# Reading a nanobody interface on a Salmonella fimbrial subunit, one substitution at a time

Target, a fimbrial subunit from Salmonella enterica (possibly one domain of it): MTLQDEFASLFTAAGQTAGDKDFTIELENCDANVYSSVQARFEGTLDGTDATILKNEDDAENIGVQILDKSSTPMTFNDLQAWSAAVALTEGVTELSMPFTARYISTAVPVKSGTVDATATFYLQYN
Starting binder, a nanobody of 117 residues: QVQLQESGGGLVQAGGSLRLSCKASGITVSNSMMTWYRQAPGKERELVALINVDGKTYTVDSVKGRFTISRDNVQNTVYLEMNNLKPEDTAVYYCNAHSLSRLRNYWGQGTQVTVSS

Modelled complex:
Amino acid sequence: MTLQDEFASLFTAAGQTAGDKDFTIELENCDANVYSSVQARFEGTLDGTDATILKNEDDAENIGVQILDKSSTPMTFNDLQAWSAAVALTEGVTELSMPFTARYISTAVPVKSGTVDATATFYLQYN
Amino acid sequence: QVQLQESGGGLVQAGGSLRLSCKASGITVSNSMMTWYRQAPGKERELVALINVDGKTYTVDSVKGRFTISRDNVQNTVYLEMNNLKPEDTAVYYCNAHSLSRLRNYWGQGTQVTVSS
């Protein structure tokens, strides 16, 4: 994903966020008779010491990526206890979409335009 | 608590104009990154225009020169002035807020804009 010069210039201080992009984790063959909900946690390479910010692995600078769960709460990466808000398994449903949002966050200014590439691994917990 | 209420949508002929409003409560628009998104049927929601806390704006190329984002800090309201509307601008338009002091993103319910040819 490419961050344009004009967009990058909108960030005027560290910690500003913008650019929501929704995504889902799609589950199949769920058994609502055994489990009532599903949660996710994420692991990835951090930008510095803030465990909510994924490092950009491409050439845009001073910009990172956060992942928000359906409660719009930033996920803490690399934490075995940091589960997303639970998504209920409704009786009779075998497929489930878990909604998340990715967003940009400035880590310093000025933000340098370029490509943003951040990667995370997810893990599921059935409850 | 936090609410974003869009208004001003409707049916308009190509070449016409509309002004959308997003009235905020529970957050302050001048302390937020405020964004208009739109979603056409069968398409992903896309960013249209953004205004930052300093009042600097960004508008995507497809609407640049036709759409203008602005805000009124006294009314705590963000606007999208849409001129020279085209059928491809037909979509539900959503207001979005990223508060500097909050960790959450906030969305309005959307307002329909329909541009007839």
């Amino acid at each position: 994903m490419t961050l344009q010069d004009e967009f990058a210039s909108l960030f005027t201080a560290a910690g500003q966020t913008a650019g929501d992009k929704d995504f889902t984790i799609e589950l199949e063959n769920c058994d609502a008779n055994v489990y009532s909900s599903v949660q996710a946690r994420f692991e990835g390479t951090l930008d510095g010491t803030d465990a909510t910010i994924l490092k950009n692995e491409d050439d845009a600078e001073n910009i990172g990526v956060q992942i928000l769960d359906k409660s719009s709460t930033p996920m803490t990466f690399n934490d075995l206890q940091a589960w997303s808000a639970a998504v209920a398994l409704t009786e009779g449903v075998t497929e489930l979409s878990m909604p998340f949002t990715a967003r940009y966050i400035s880590t310093a200014v000025p933000v340098k335009s370029g490509t943003v590439d951040a990667t995370a691994t997810f893990y599921l917990q059935y409850n | 608590q936090v609410q974003l209420q869009e208004s001003g949508g409707g049916l308009v002929q190509a070449g016409g104009s509309l002004r959308l409003s997003c009235k905020a409560s529970g957050i302050t628009v001048s302390n937020s990154m405020m964004t208009w998104y739109r979603q056409a049927p069968g398409k992903e929601r896309e960013l249209v225009a953004l205004i930052n806390v300093d009042g600097k704006t960004y508008t995507v190329d497809s609407v640049k020169g036709r759409f203008t984002i602005s805000r009124d800090n006294v009314q705590n309201t963000v606007y999208l002035e849409m001129n020279n509307l085209k059928p491809e601008d037909t979509a539900v338009y959503y207001c979005n807020a990223h508060s500097l002091s909050r960790l959450r993103n906030y969305w309005g319910q959307g307002t329909q804009v329909t541009v007839s040819s």

## The site and the starting contacts

Fimbriae are hair-like fibres on the bacterial surface. Every structure and every outcome below comes from computation; nothing here was measured at the bench, so whether any of these designs really binds is unknown. Numbering is sequential along each chain, not an antibody scheme.

The site on the target mixes greasy and charged patches. A helix offers Glu6, Phe7, Ser9 and Leu10. Next to it run strands carrying Gln16, Thr17, Ala18, Lys21, Asp22, Leu68 and Arg103, with Asp20 in a loop between them and another loop at Ser71, Ser72 and Pro74.

In the starting model, the binder's CDR2 lies over the helix: Leu50, Lys56 and Tyr58 all pack against the target's Leu10. CDR3 covers the strands and the far loop, with His98 and Asn105 making the most contacts. The framework adds three salt bridges, from the binder's Glu44 to the target's Lys21, Arg45 to Asp22, and Lys64 to Glu6.

Each variant below is compared with the parent sequence, meaning the best design up to that point.

## CDR2 over the helix, CDR3 over the far loop

L50F + L103D: predicted affinity falls sharply, and the parent sequence stays. In the parent, the binder's Leu50 packs on the target's Leu10, while Leu103 packs on Pro74 and hydrogen-bonds Arg103 through its own backbone. The variant gets no trustworthy placement, so its new contacts can't be read. One plausible factor is that Asp103 puts a charge where a greasy side chain met proline, but the pair doesn't separate that from the bulkier Phe50.

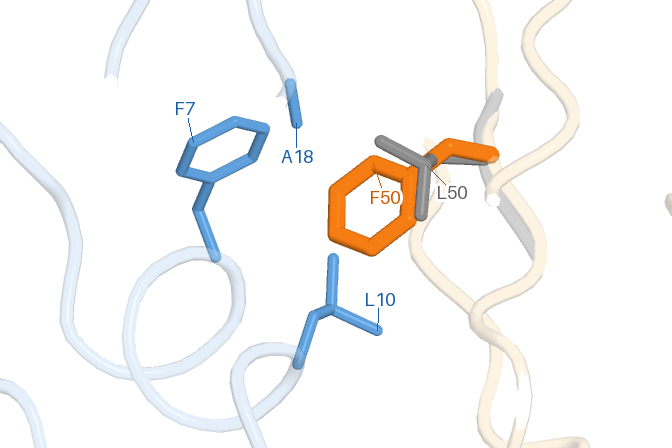
L50F drawn on the parent's pose, with the old side chain in gray, the new one in orange and the target's Phe7, Leu10 and Ala18 in blue. Dashes in these pictures mark polar contacts in a single prediction; the text goes by what most predictions agree on, which may be fewer bonds.

Y58H + L100M is far inferior by the score, so the parent is unchanged. The binder's Tyr58 packs on the target's Glu6, Phe7 and Leu10, and Leu100 packs on Gln16. Histidine is smaller and more polar than tyrosine, which may suit Phe7 and Leu10 less well. That is only an inference, since the model isn't sure how this variant docks and the two substitutions came together.

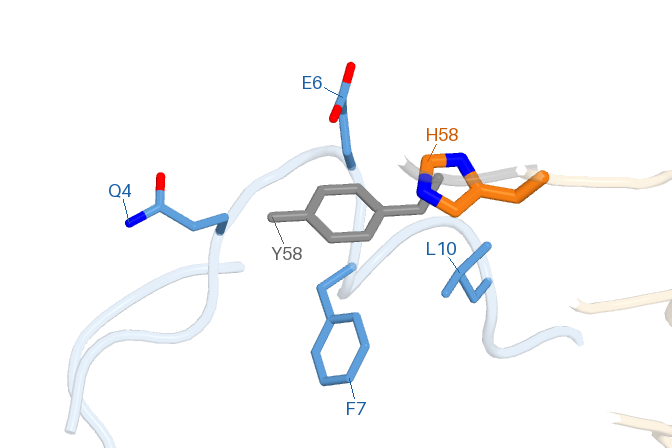
Y58H beside the target's Gln4, Glu6, Phe7 and Leu10.

T59G + R104I is predicted to destabilize the complex by a wide margin and is dropped. Thr59 has no steady contact with the target. Arg104 does: its side chain hydrogen-bonds the backbone of the target's Ser71 and packs on Ser72. Isoleucine can't make a side-chain hydrogen bond, which probably costs something here, though a glycine in CDR2 could also matter by loosening the loop.

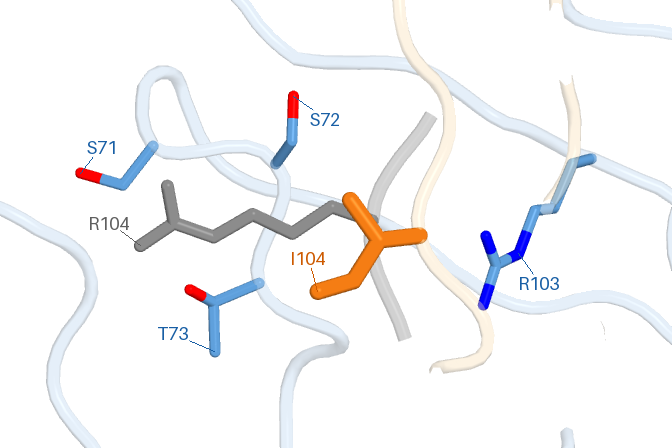
R104I drawn on the parent's pose, near the target's Ser71, Ser72, Thr73 and Arg103.

K56S + Y58E brings a large predicted loss, and the parent sequence carries on. Lys56 hydrogen-bonds the target's Ser9 and packs on Leu10; its neighbour Tyr58 covers Glu6, Phe7 and Leu10. Glu58 would set a negative charge near the target's own Glu6, a likely source of repulsion. Serine, meanwhile, is much shorter than lysine. The pair can't say which change weighs more.

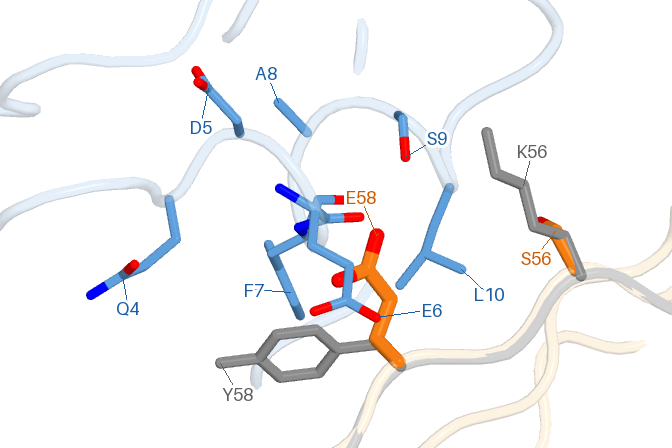
Y58E and K56S drawn on the parent's pose, with the target's Gln4, Asp5, Glu6, Phe7, Ala8, Ser9 and Leu10.

L50Y + K56Q: predicted affinity drops steeply, and the parent is kept. Both positions touch the target's Leu10, and Lys56 also reaches Ser9. Tyrosine brings a larger, partly polar side chain to position 50, and glutamine gives up lysine's charge and some of its length. Either might disturb the packing on Leu10, but without a dependable model of the variant the contacts don't settle it.

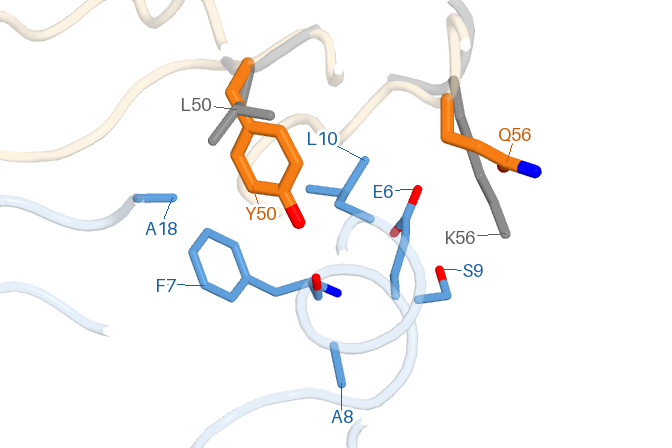
L50Y and K56Q drawn on the parent's pose, with the target's Glu6, Phe7, Ala8, Ser9, Leu10 and Ala18.

N52F + V53S is another pair, and it scores far below the parent sequence, which remains in place. The side chain of Asn52 hydrogen-bonds the backbone of the target's Leu10, while Val53 only grazes Thr12 and Gln16. Phenylalanine has no polar group to replace that hydrogen bond, so its loss is a reasonable suspect. The loss of Val53's light contact looks less important, but it isn't tested separately.

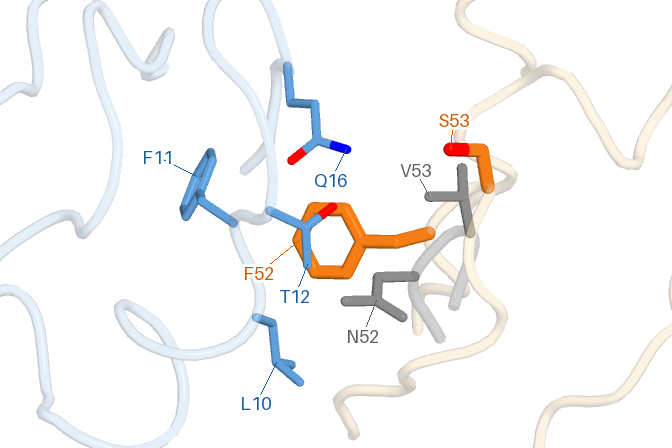
N52F and V53S near the target's Leu10, Phe11, Thr12 and Gln16.

Y58V + L103M is strongly disfavored by the prediction, and neither substitution is carried forward. Valine is far smaller than tyrosine and has no aromatic ring, so it probably covers less of the target's Glu6, Phe7 and Leu10. Methionine at 103 stays nonpolar, and the hydrogen bond there to the target's Arg103 comes from the binder's backbone, so this looks like the milder change. No confident docking backs up that reading.

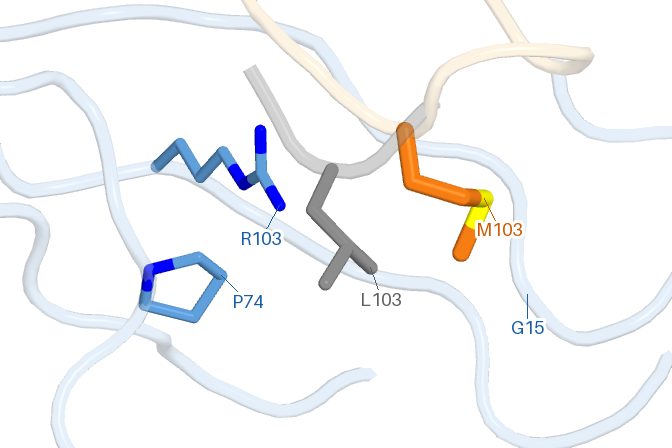
L103M drawn on the parent's pose, near the target's Gly15, Pro74 and Arg103.

## CDR3 at the Thr17 to Asp20 edge

H98Y, a single substitution, is inferior by the score, a plain loss rather than a drastic one, and the parent stays. His98 is among the busiest residues in the binder. Its side chain hydrogen-bonds Thr17 and Asp20 as well as the backbone of Thr17 and Ala18, and it packs on Thr17, Ala18 and Arg103. Tyrosine is larger and carries a different polar group, so it probably can't reproduce that whole set, though the variant's own contacts are too uncertain to check.

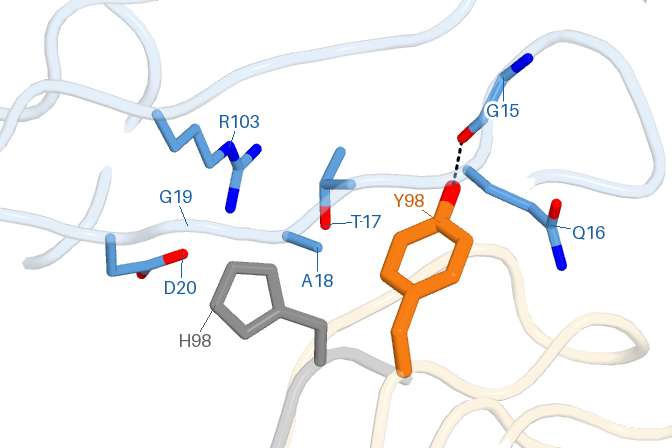
H98Y near the target's Gly15, Gln16, Thr17, Ala18, Gly19, Asp20 and Arg103.

H98K + R104Y falls much further below the parent sequence, which is retained. Lysine could in principle be drawn to the target's Asp20, but it also brings a positive charge near Arg103 and lacks histidine's ring. At position 104, tyrosine replaces the arginine that contacts Ser71 and Ser72. The losses at the two sites can't be told apart, and the model doesn't commit to a binding position.

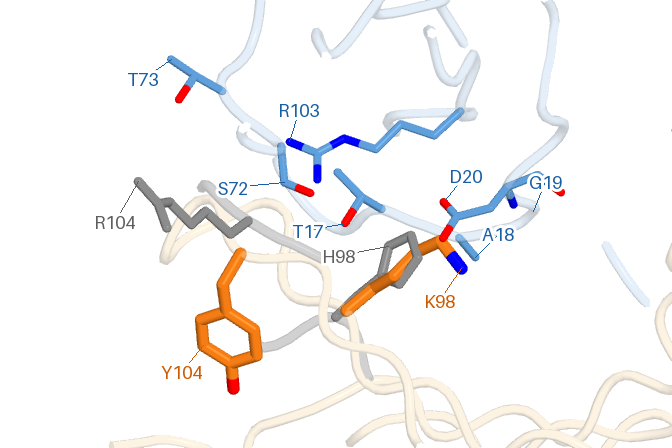
H98K and R104Y drawn on the parent's pose, with the target's Thr17, Ala18, Gly19, Asp20, Ser72, Thr73 and Arg103.

Y58D + N105S is predicted to weaken the complex severely, so it goes no further. Asn105 hydrogen-bonds the target's Asp20 and Arg103 and packs on Asp20 and Leu68; serine is shorter and has less to offer all of them. On the CDR2 side, Asp58 places a negative charge near the target's Glu6, which is likely unfavorable. Both ideas are inferences from the parent's contacts alone.

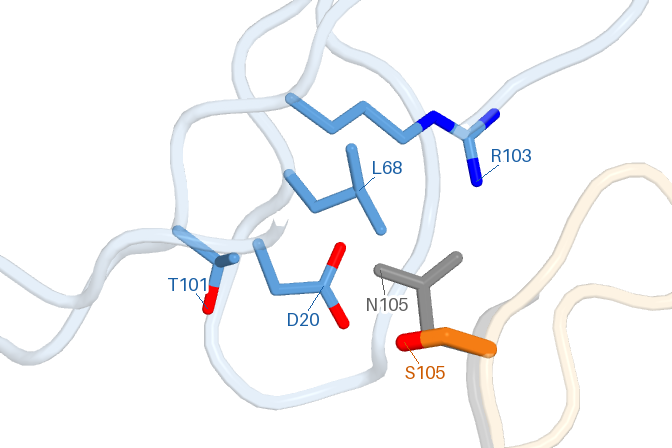
N105S drawn on the parent's pose, near the target's Asp20, Leu68, Thr101 and Arg103.

## CDR2 from Phe7 to Thr12

K56S, now on its own, gives a large predicted loss, and the parent sequence holds. This isolates position 56: swapping lysine for serine is enough to sink the score without any help from position 58. The likely reason is reach, since serine is too short to replace both the hydrogen bond to the target's Ser9 and the packing on Leu10.

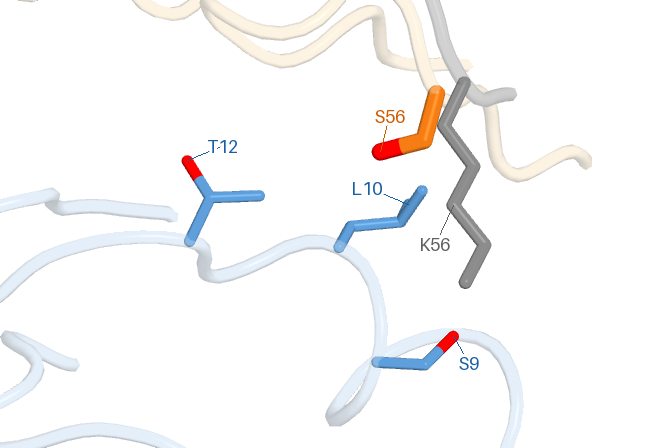
K56S near the target's Ser9, Leu10 and Thr12.

L50I + T57Y is superior by the score, a clear predicted gain, and it becomes the new parent sequence. Ile50 packs on the target's Phe7 as well as Leu10, where Leu50 packed on Leu10 alone. Tyr57 does little that is visible, with only a light touch on Leu10. Elsewhere, the binder's His98 now packs on the target's Asp20. The contacts point towards Ile50, a branched nonpolar side chain on a nonpolar patch, but the pair was never split, so the credit stays shared.

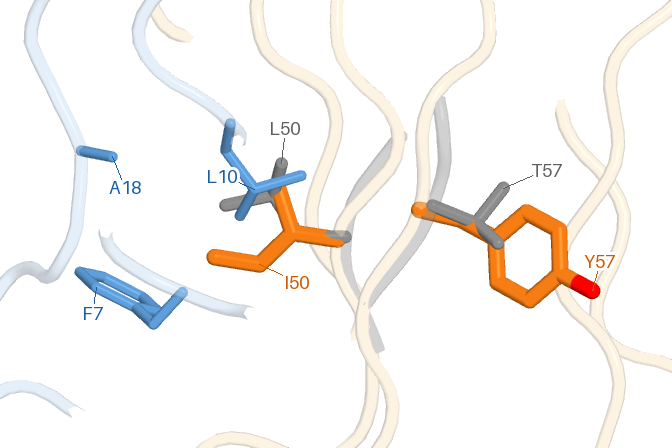
L50I and T57Y near the target's Phe7, Leu10 and Ala18.

D54E is predicted to stabilize the complex by a large margin, and it joins L50I and T57Y in the parent sequence. Asp54 merely brushed the target's Thr12; Glu54 packs against it. The charge is the same and the side chain is longer, so extra reach is the natural inference. Other contacts shift too. Met33 now packs on Phe11 and Ala18, and Lys56 gains a hydrogen bond to Ser9, one the starting design also has. In exchange, Tyr58 no longer packs on Leu10, and His98 loses its hydrogen bonds to the backbone of Thr17 and Ala18.

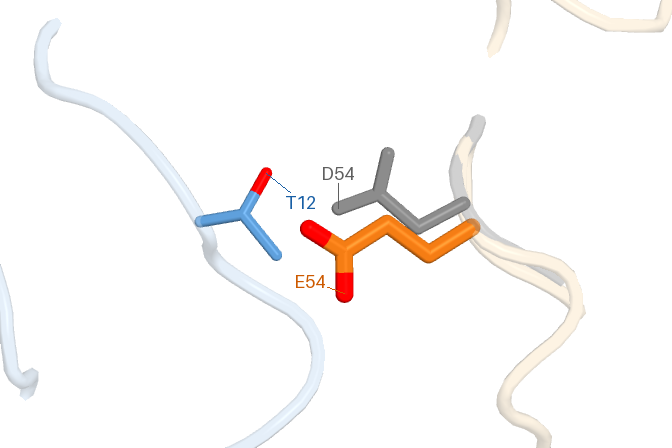
D54E beside the target's Thr12.

## CDR3 around Asp20, with CDR1 behind it

Y58M + N105Q: predicted affinity falls, by a plain rather than a large step, and the parent is unchanged. Met58 keeps the packing on the target's Glu6 and Phe7. Position 105 changes more: Asn105 hydrogen-bonds Asp20 and Ser72 and packs on Asp20 and Leu68, whereas Gln105 has only loose touches there. Leu103 also loses Pro74 and its backbone hydrogen bond to Arg103, and Arg104 loses Ser72, although His98 gains a hydrogen bond to the backbone of Thr17. The longer glutamine may fit less well, but Met58 isn't cleared by this pair.

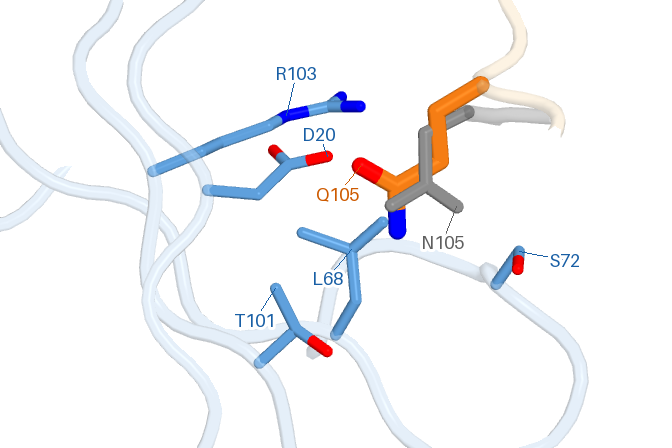
N105Q near the target's Asp20, Leu68, Ser72, Thr101 and Arg103.

M33L + N105T is far worse by the score and is set aside. Met33 packs on the target's Leu10, Phe11 and Ala18; Leu33 packs on Gln16 instead. Thr105 only skims Thr17 and Arg103, giving up the hydrogen bonds to Asp20 and Ser72. The damage spreads, as Lys56 loses Ser9 and Leu10 and Asn96 loses its hydrogen bond to Asp20. Threonine lacks asparagine's amide, which may be part of the story, but the leucine shares the blame.

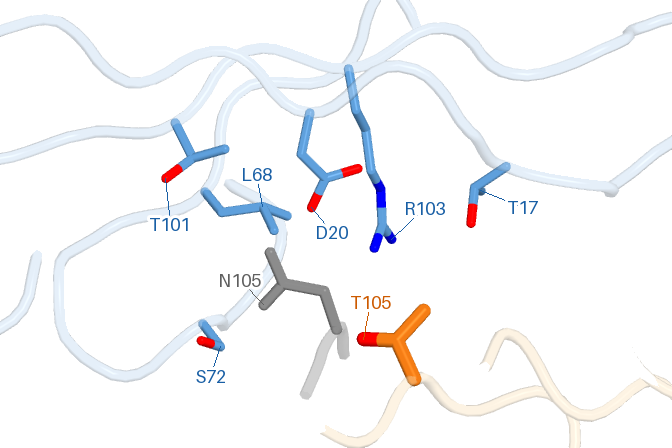
N105T near the target's Thr17, Asp20, Leu68, Ser72, Thr101 and Arg103.

N105D, alone, is heavily disfavored by the prediction, and the parent sequence stays. Asp105 does form a salt bridge with the target's Arg103, yet it also sits close to Asp20, which has the same charge. Repulsion there probably outweighs the new attraction. Met33 loses Ala18, and Lys56 loses both Ser9 and Leu10.

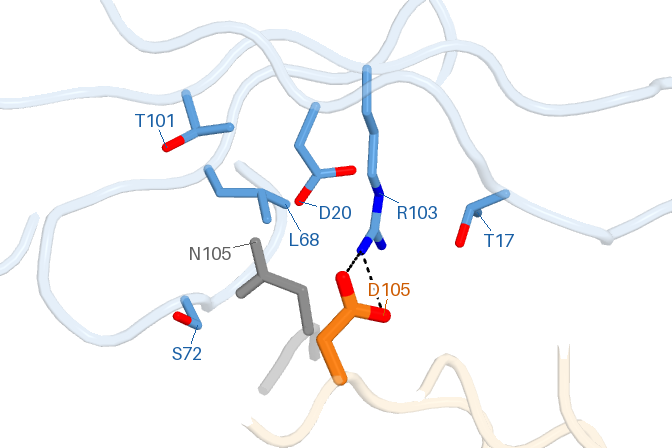
N105D near the target's Thr17, Asp20, Leu68, Ser72, Thr101 and Arg103.

N96T, also alone, produces a large predicted loss and isn't kept. Asn96 hydrogen-bonds the target's Asp20, and Thr96 has no steady contact with the target at all. Tyr58 does gain packing on Leu10, and Asn105 gains a hydrogen bond to Arg103, but Asn105 gives up Ser72 and its packing on Asp20, and His98 lets go of Arg103. The simplest inference is that the smaller threonine, without an amide, can't stand in for asparagine beside Asp20.

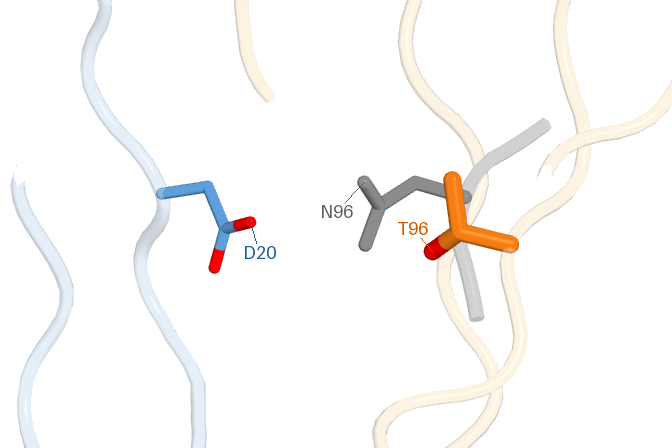
N96T beside the target's Asp20.

The best design overall is therefore the starting nanobody with L50I, T57Y and D54E, predicted to be far better than where it began.

Final binder sequence: QVQLQESGGGLVQAGGSLRLSCKASGITVSNSMMTWYRQAPGKERELVAIINVEGKYYTVDSVKGRFTISRDNVQNTVYLEMNNLKPEDTAVYYCNAHSLSRLRNYWGQGTQVTVSS

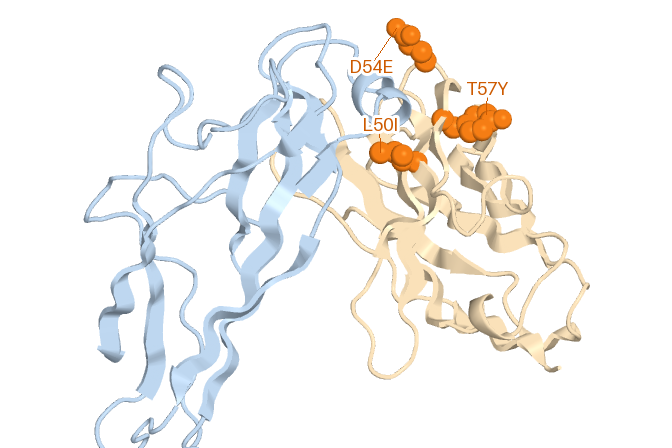
The whole final complex, with the target in pale blue, the binder in pale orange and the side chains that differ from the start as orange spheres.

## What this target wants from a binder

The predictions favor a nonpolar CDR2 surface over the target's Phe7 and Leu10. At position 50 that means a compact aliphatic side chain: isoleucine belongs to the pair that gained, while phenylalanine and tyrosine appear only in pairs that lost. Position 58 looks best left as tyrosine, since His, Glu, Val, Asp and Met all came in losing pairs, though none was tried alone.

Around that patch, reach matters. Position 54 favors glutamate over aspartate, and position 56 favors lysine. Serine there fails by itself, and glutamine fails in company.

In CDR3, the target's Asp20 favors neutral, hydrogen-bonding partners: asparagine at 96 and 105, histidine at 98. The single substitutions N96T, N105D and H98Y support this most directly. Above all, avoid adding an acid beside Asp20, even with Arg103 close enough to pair with it. Arg104, Leu103, Asn52 and Met33 also look worth keeping, but the evidence for each comes from pairs.

The framework salt bridges to Lys21, Asp22 and Glu6 were never altered. Keeping those matched charges is sensible chemistry rather than a tested lesson.